# Tuning an antibody Fv against a YecH family protein

The target is a YecH family protein from Photobacterium sanguinicancri, possibly a single domain of it. The binding site is mostly helical, with contributions from loops and a strand.

Target sequence: MTESVHAHNVLNMLLEDGADFTLASLRQAVVTQFGDDVRFYTCSQQGLTFDALLAFLLDRRKVIQDGDKITANRDRMCSH

Starting Fv: VH: QVQLVQSGAEVKKPGSSVKVSCKASGGSIRNPGVSWVRQAPGQGLEWMGGIFLFLDILNYAQKFQGRVTITADESTSTAYMELSSLRSEDTAVYYCARANPGQYGFFAIWGQGTMVTVSS VL: DIQMTQSPSTLSASVGDRVTITCRASRDIEDGLAWYQQKPGKAPKLLIYLADELESGVPSRFSGSGSGTEFTLTISSLQPDDFATYYCQQSLDLSALTFGGGTKVEIK

Backbone model:
Amino acid sequence: MTESVHAHNVLNMLLEDGADFTLASLRQAVVTQFGDDVRFYTCSQQGLTFDALLAFLLDRRKVIQDGDKITANRDRMCSH
Amino acid sequence: QVQLVQSGAEVKKPGSSVKVSCKASGGSIRNPGVSWVRQAPGQGLEWMGGIFLFLDILNYAQKFQGRVTITADESTSTAYMELSSLRSEDTAVYYCARANPGQYGFFAIWGQGTMVTVSS
Amino acid sequence: DIQMTQSPSTLSASVGDRVTITCRASRDIEDGLAWYQQKPGKAPKLLIYLADELESGVPSRFSGSGSGTEFTLTISSLQPDDFATYYCQQSLDLSALTFGGGTKVEIK
Repeated sequence: MTESVHAHNVLNMLLEDGADFTLASLRQAVVTQFGDDVRFYTCSQQGLTFDALLAFLLDRRKVIQDGDKITANRDRMCSH
Repeated sequence: QVQLVQSGAEVKKPGSSVKVSCKASGGSIRNPGVSWVRQAPGQGLEWMGGIFLFLDILNYAQKFQGRVTITADESTSTAYMELSSLRSEDTAVYYCARANPGQYGFFAIWGQGTMVTVSS
Repeated sequence: DIQMTQSPSTLSASVGDRVTITCRASRDIEDGLAWYQQKPGKAPKLLIYLADELESGVPSRFSGSGSGTEFTLTISSLQPDDFATYYCQQSLDLSALTFGGGTKVEIK
């Protein structure tokens, strides 16, 4: 049974009003909500761990790391 | 700013192993991590794998799975790549490389390269 | 793994020429494409990342374009310092990065 979750779910967590995440707190929130064995998919990829998904989101600047903080980049939020 | 300084050239016999070091001066090797890329004489670039400690990622290219081991020592800011069961076609320059802060897969900073010659 | 195909493999040009190099991916990589310049005996140098973003310190005569499977690197007016080999590289995720075969730009 695959526990495949669309990557947009993680972006939605970051877009919530009052969101204030570090990598550690975001990882914990993902584990709490989806389980520690969750896998993610995007339009072009499947079977991503959370850490692989985060690397992808950072590289494409959909997510920004500033010091310890992880935030969504609203300028790069694209439905496709 | 950050520099990657690699260990010196090596001459090896077939069937042996080589371990190349890559020291990050002026920064940490934990984030954004380090990849290893090789280039045989007169040929193109070939990614071997990378270690990205901040993200808990350690990946090896399929071609090298089982022969390559990539490790890091944060206390000395040094990454290592060990390639075993060497063959003559492993003769190449071996580079370590890393991204700018905030990214991982676009290599902005490169070591000077380490020539490894495999000959009998 | 994603195959990256560069063309041409070798290109002869003169100072002042507009040079275009292409790179094709075997499947959709979105904008996860970088371009590197390499001179003999030297490590590669990052020119372009995210298909069209210029790396800091790279001259503005370099530009990149494309998305999905087809990408180009353009040098608007070739300078003596630009005779080198150019590589594209895909970075869809960190599990399997691949480079193109390279394009050598030579003086005519």

HC and LC mark the binder's heavy and light chains, each numbered sequentially rather than by an antibody scheme. Every structure and effect described here comes from computational prediction, not measurement. The starting Fv is the first running best.

## 1. HC G102N/F106I and LC D28F

In CDR-H3, Gly102 grazes target Leu58 and Phe106 rests against target Asp59, while LC Asp28 brushes target Ser44. Do these changes push affinity up or down?

Result: Neither, by prediction, so the running best stays. HC Asn102 hydrogen-bonds to the backbone of target Gln65 and LC Phe28 meets target Ser44. Reduced contact with target Asp59 and Arg60 may offset those gains.

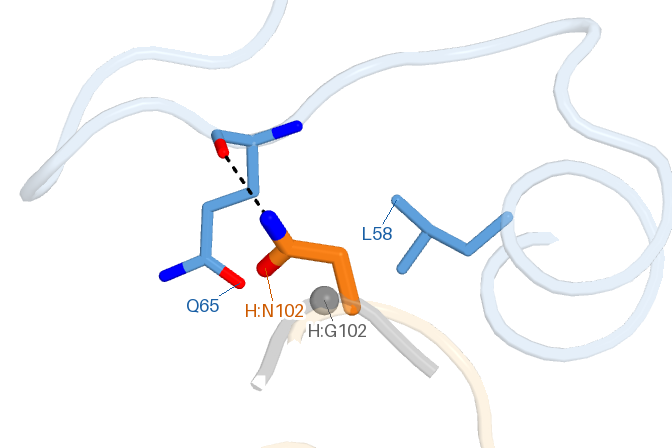
HC G102N beside target Leu58 and Gln65, with the old residue gray, the new one orange and the target blue. Dashes in these pictures mark polar contacts in a single prediction; some don't hold up in repeat predictions, and the text doesn't count them.

## 2. HC I57T and LC D93N

HC Ile57 lies against target Asp51, and LC Asp93 against target Gln45. Does this variant leave binding unchanged?

Result: Yes, predicted binding is about the same, and neither change is kept. LC Asn93 adds a hydrogen bond to target Gln45 while HC Thr57 nearly loses contact, possibly an even trade.

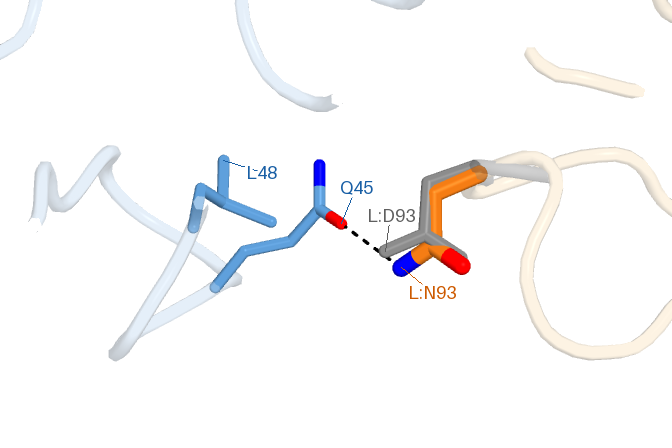
LC D93N with target Gln45 and Leu48.

## 3. LC E30K

Glu30 in CDR-L1 forms a salt bridge with target Arg60, hydrogen-bonds to target Ser44 and touches target Phe56. Might lysine here wreck binding?

Result: Yes, binding is predicted to be far worse, and the variant is dropped. The Fv cannot be placed reliably, probably because attraction to target Arg60 becomes repulsion.

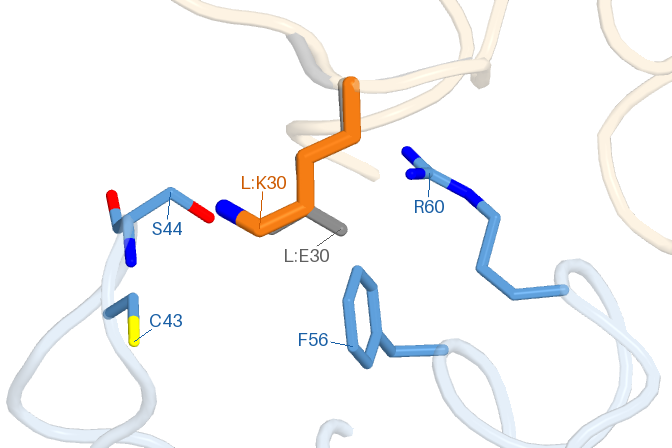
LC E30K laid onto the earlier pose, near target Ser44, Phe56 and Arg60.

## 4. HC L55V

Leu55 in CDR-H2 sits against the helical target residues Leu54 and Ala55. Which way does valine move affinity?

Result: Neither way appreciably in the model, so leucine stays. The shorter valine only skims the patch, but it remains nonpolar, which may be enough.

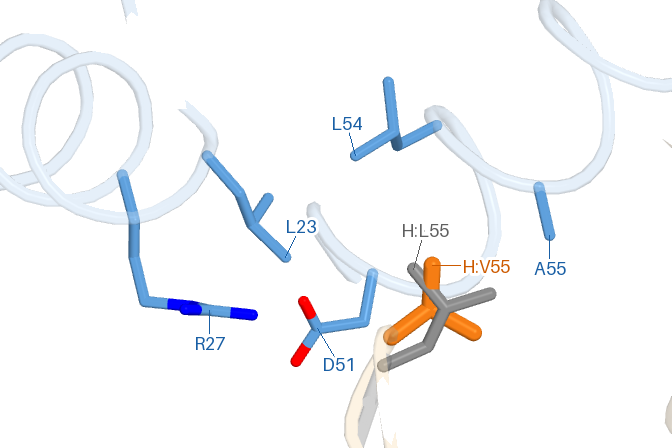
HC L55V among target Leu23, Leu54 and Ala55.

## 5. HC N31Y/Q103R and LC L92D

HC Asn31 just reaches target Gln65, HC Gln103 hydrogen-bonds to the backbone of target Asp59, and LC Leu92 leans on target Gln45. Does binding stay as it is?

Result: Yes, it is computed to be similar, and the running best stands. LC Asp92 gains hydrogen bonds to target Ser44 and Gln45 and a salt bridge with Arg60, and HC Tyr31 bonds to target Asp68. However, HC Arg103 brings positive charge close to target Arg61, which may cancel the benefit.

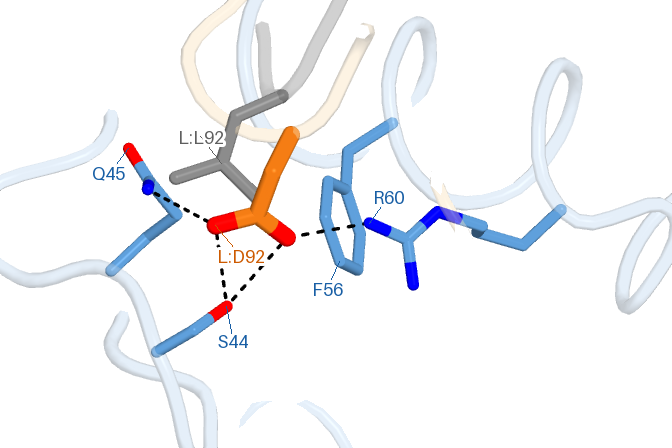
LC L92D with target Ser44, Gln45 and Arg60.

## 6. HC F54T/Q103N and LC R27W

HC Phe54 presses against target Leu23 and Gln65. HC Gln103 and LC Arg27 hydrogen-bond to the target backbone at Asp59 and Ser44, respectively. Should we worry about binding?

Result: Yes, predicted binding falls sharply, and the changes are discarded. No dependable pose emerges. Losing the aromatic contact is a plausible cause, but the changes cannot be separated.

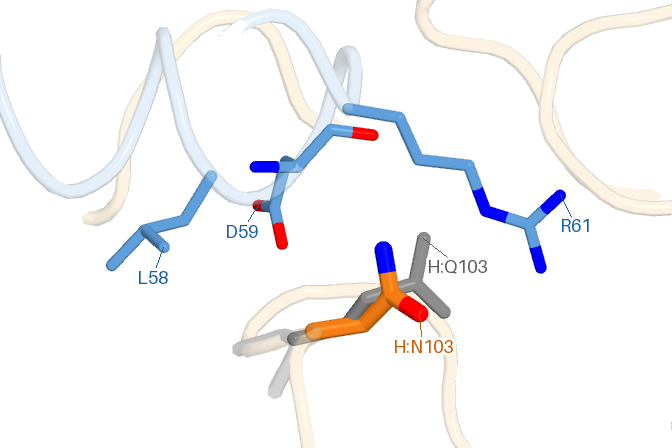
HC Q103N near target Leu58, Asp59 and Arg61.

## 7. HC I57V and LC E30R

HC Ile57 contacts target Asp51, and LC Glu30 pairs with target Arg60. Does affinity rise or fall?

Result: It is predicted to fall steeply, leaving the running best in place. The binding geometry becomes uncertain. Since threonine seems tolerated at HC 57 and lysine is not at LC 30, charge reversal is the likelier cause.

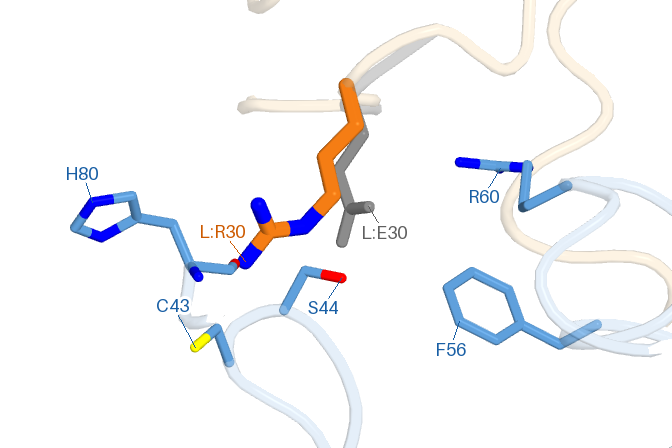
LC E30R overlaid on the earlier pose, beside target Ser44, Phe56 and Arg60.

## 8. LC S91Y

Ser91 in CDR-L3 hydrogen-bonds through its backbone to target Arg60. Is binding the same with tyrosine?

Result: No, predicted binding goes up, and this variant becomes the running best. Tyr91 keeps the backbone bond and settles against target Asp59. The larger side chain probably covers this surface better, although some contacts are lost, including that of HC Phe106 with the same aspartate.

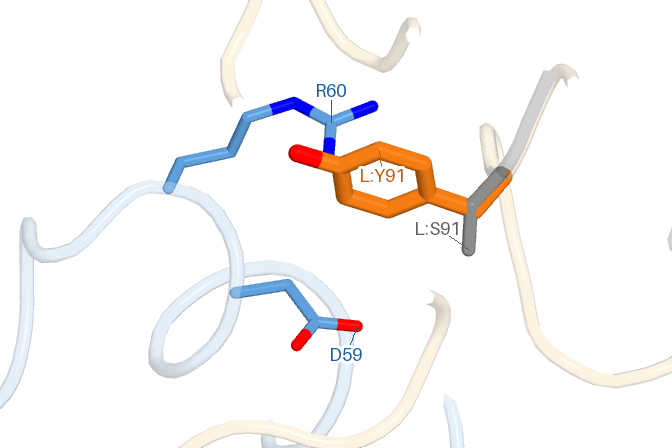
LC S91Y with target Asp59 and Arg60.

## 9. HC G33A and LC L92D

Gly33 in CDR-H1 has no steady target contact, and Leu92 in CDR-L3 rests on target Gln45. Could this pair damage binding?

Result: No, it is expected to enhance binding, and both changes carry forward. LC Asp92 hydrogen-bonds to target Ser44 and Gln45 and forms a salt bridge with Arg60, so a carboxylate appears to suit this polar spot. HC Ala33 still makes no steady contact. The credit remains uncertain, because L92D also appears, without a net gain, in variant 5.

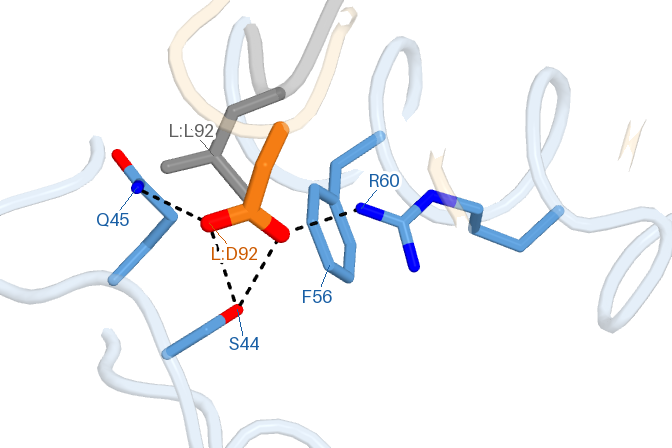
LC L92D among target Ser44, Gln45, Phe56 and Arg60.

## 10. HC G102A and LC R27H/Y49I

HC Gly102 lightly touches target Leu58 and Gln65. LC Arg27 bonds to the backbone of target Ser44, and LC Tyr49, in the framework, grazes target Arg61. Is affinity pushed up or down?

Result: Up, by prediction, and all three changes enter the running best. HC Ala102 now nestles against target Gln65, while neither new LC residue holds a steady contact. The added methyl group may help, though its effect is not isolated.

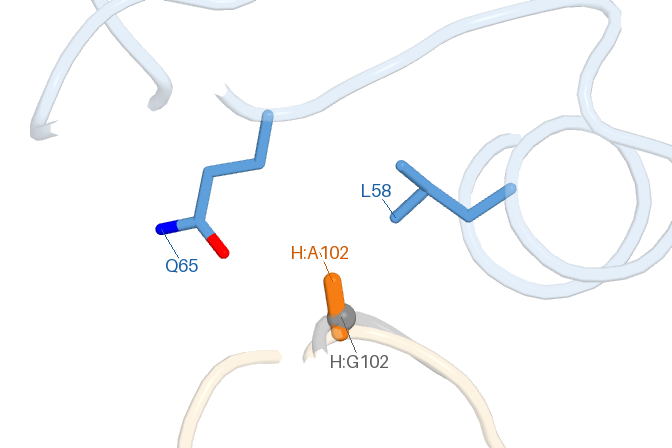
HC G102A beside target Leu58 and Gln65.

## 11. HC L55Y and LC I29L

HC Leu55 now contacts target Leu23, Leu54 and Ala55, and LC Ile29 brushes target Arg60. Does binding hold steady?

Result: No, modelled binding goes down, and neither change is kept. HC Tyr55 reaches target Leu58 and hydrogen-bonds to Gln65, while the LC Leu29 backbone bonds to target Arg60. HC Asn31 loses its own bond to target Gln65, but the contacts do not clearly explain the decline.

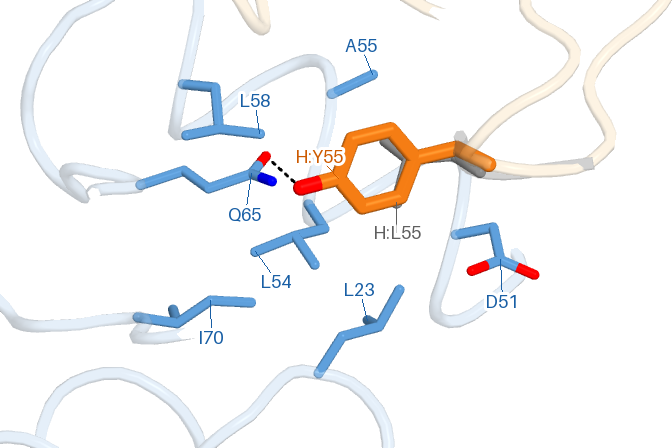
HC L55Y with target Leu23, Leu54, Leu58 and Gln65.

## 12. HC A102S

Ala102 in CDR-H3 lies against Gln65 on a target strand. Is serine a threat to binding?

Result: No, it seems to leave predicted binding alone, and alanine stays. Serine keeps the contact and adds a hydrogen bond to target Gln65, which may only repay the cost of taking its hydroxyl out of water.

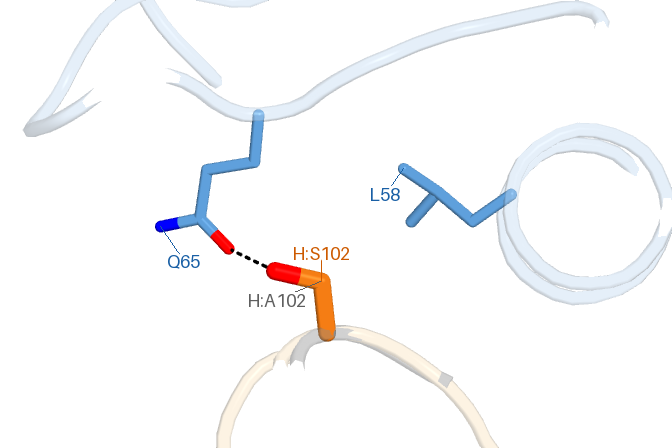
HC A102S near target Leu58 and Gln65.

## 13. HC L55M/G105P and LC E30L

HC Leu55 occupies the nonpolar patch, the HC Gly105 backbone bonds to target Asp59, and LC Glu30 pairs with target Arg60. Where does affinity go?

Result: Far down in the prediction, so the variant is set aside. No trustworthy pose remains. Proline lacks a backbone NH to donate and leucine cannot form a salt bridge, so either could be responsible, and methionine's part is unknown.

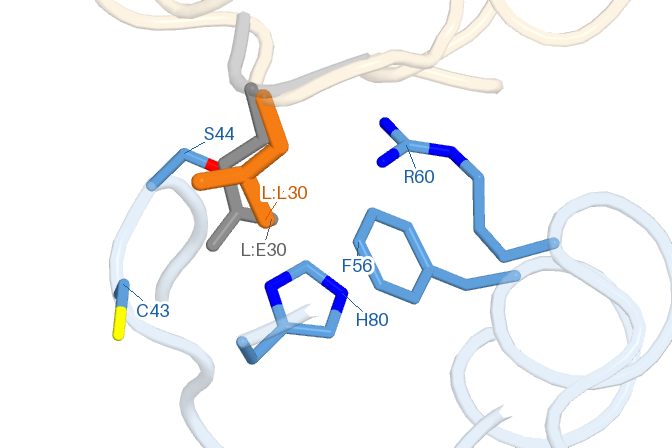
LC E30L placed on the earlier pose, with target Ser44, Phe56 and Arg60.

## 14. HC G105M and LC D92N

HC Gly105 bonds through its backbone to target Asp59, and LC Asp92 engages target Ser44, Gln45 and Arg60. Is binding unaffected?

Result: No, computed binding drops a long way, and the running best stays. LC Asn92 hydrogen-bonds to target Ser44 and Arg60 but gives up the salt bridge and the Gln45 contact. HC Met105 retains the backbone bond, yet may strain a loop suited to glycine. Both could contribute.

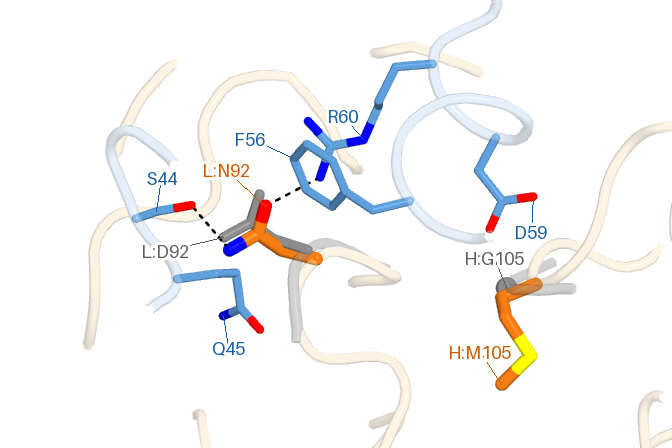
LC D92N and HC G105M with target Ser44, Gln45, Asp59 and Arg60.

## 15. HC L55N

HC Leu55 covers target Leu23, Leu54 and Ala55. Is asparagine cause for concern?

Result: Yes, binding is predicted to worsen greatly, so leucine is retained. Asn55 leaves the patch to hydrogen-bond with target Asp51, and HC Phe54 loses contact with target Gln65. Given the tolerance for valine, polarity seems a likelier problem than size.

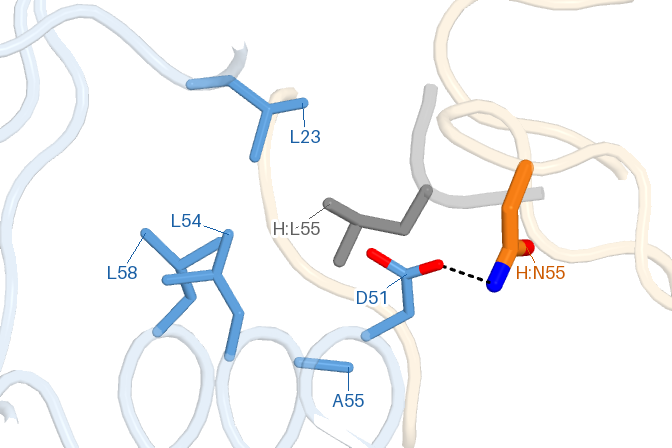
HC L55N among target Leu23, Asp51, Leu54 and Ala55.

## 16. HC F54V/Y104R and LC D93S

HC Phe54 meets target Leu23 and Gln65, the HC Tyr104 backbone bonds to target Asp59, and LC Asp93 skims target Gln45. Do these changes raise or lower affinity?

Result: They lower predicted affinity severely and are not kept. The complex cannot be modelled with confidence. As in variant 6, removing HC Phe54 is a suspect, though arginine at HC 104 could also clash with the site's positive charges.

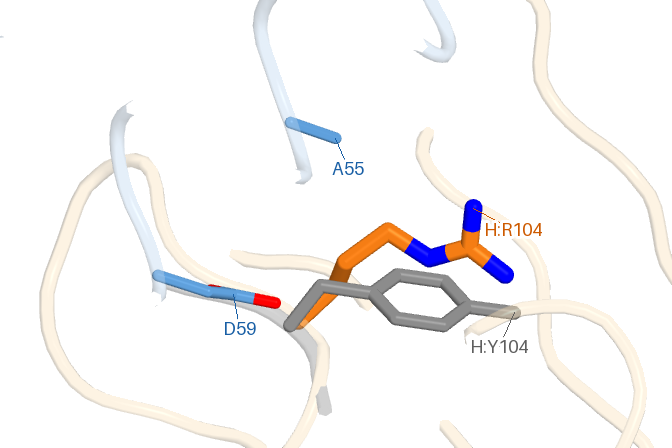
HC Y104R near target Ala55 and Asp59.

## 17. LC I29R/L50I/L94I

LC Ile29 grazes target Arg60, LC Leu50 leans on that arginine, and LC Leu94 contacts target Ala55 and Phe56. Does binding remain level?

Result: Yes, roughly, according to the prediction, and the running best is unchanged. LC Arg29 makes only glancing contacts, Ile50 keeps its partner, and Ile94 shifts to target Ala52. LC Glu30 and Asp31 lose salt bridges to target Arg60 and Arg76, respectively, perhaps balanced by new hydrogen bonds from Glu30 to target Thr42 and Cys43.

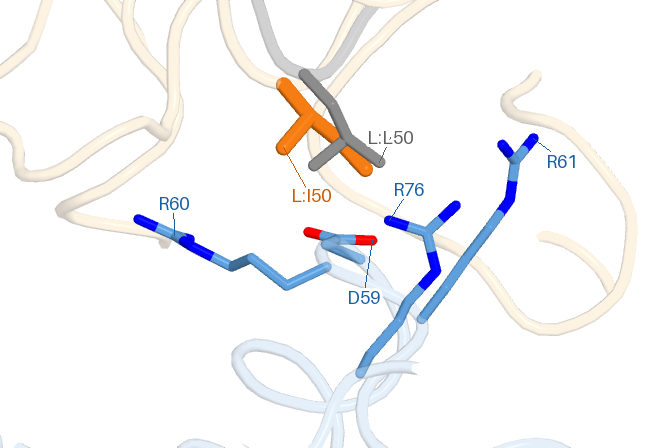
LC L50I with target Asp59, Arg60, Arg61 and Arg76.

## 18. HC G105N

Gly105 in CDR-H3 holds target Asp59 by a backbone hydrogen bond. Might asparagine spoil binding?

Result: Yes, predicted binding is far weaker, and glycine stays. Asn105 keeps the backbone bond and adds a side-chain bond to target Asp59, but HC Ala102 and Gln103 lose their contacts with target Gln65 and Leu58. A side chain here probably distorts the loop.

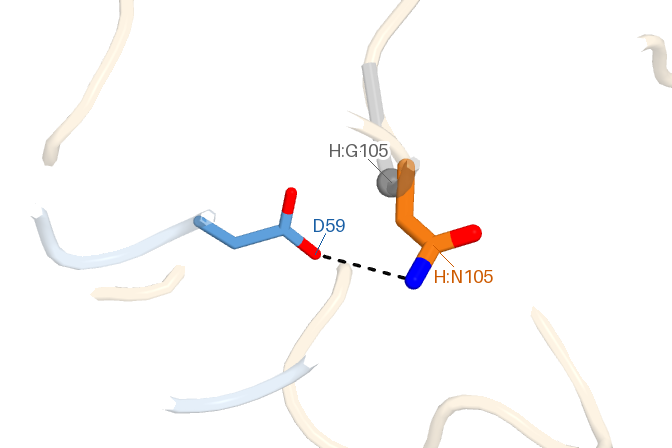
HC G105N beside target Asp59.

## What does this target want from a binder?

The best design overall is variant 10, carrying HC G33A/G102A and LC R27H/Y49I/S91Y/L92D. It is predicted to bind far better than the start, with a confidently modelled interface.

Final Fv: VH: QVQLVQSGAEVKKPGSSVKVSCKASGGSIRNPAVSWVRQAPGQGLEWMGGIFLFLDILNYAQKFQGRVTITADESTSTAYMELSSLRSEDTAVYYCARANPAQYGFFAIWGQGTMVTVSS VL: DIQMTQSPSTLSASVGDRVTITCRASHDIEDGLAWYQQKPGKAPKLLIILADELESGVPSRFSGSGSGTEFTLTISSLQPDDFATYYCQQYDDLSALTFGGGTKVEIK

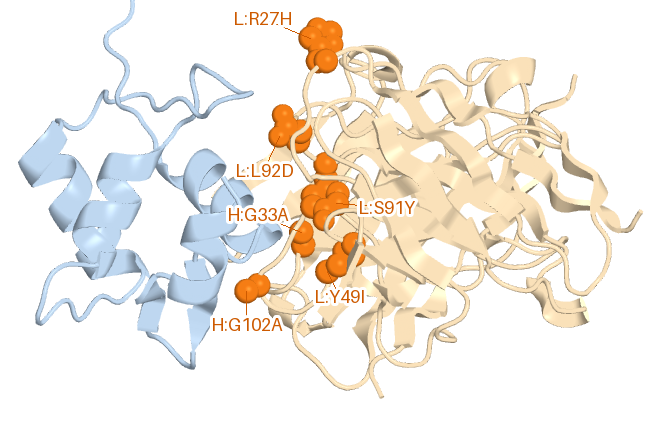
The final complex, with the target pale blue, the binder pale orange and side chains that differ from the start as orange spheres.

The predictions favor acidic side chains facing target Arg60, Arg61 and Arg76, supplied by LC Glu30, Asp31, Glu53 and Asp92. Around target Asp59, they favor backbone hydrogen bonds from HC Tyr104 and Gly105, together with tyrosine at LC 91, the only gain traced to a single change.

The patch formed by target Leu23, Leu54 and Ala55 appears to want an aliphatic residue at HC 55, probably with phenylalanine beside it at HC 54. Alanine or serine suits HC 102, next to target Gln65.

The predictions argue against positive charge at LC 30, a small polar residue such as asparagine at HC 55, and replacing glycine at HC 105. Extra hydrogen bonds do not reliably improve modelled binding, especially when they cost nonpolar contact or disturb a loop.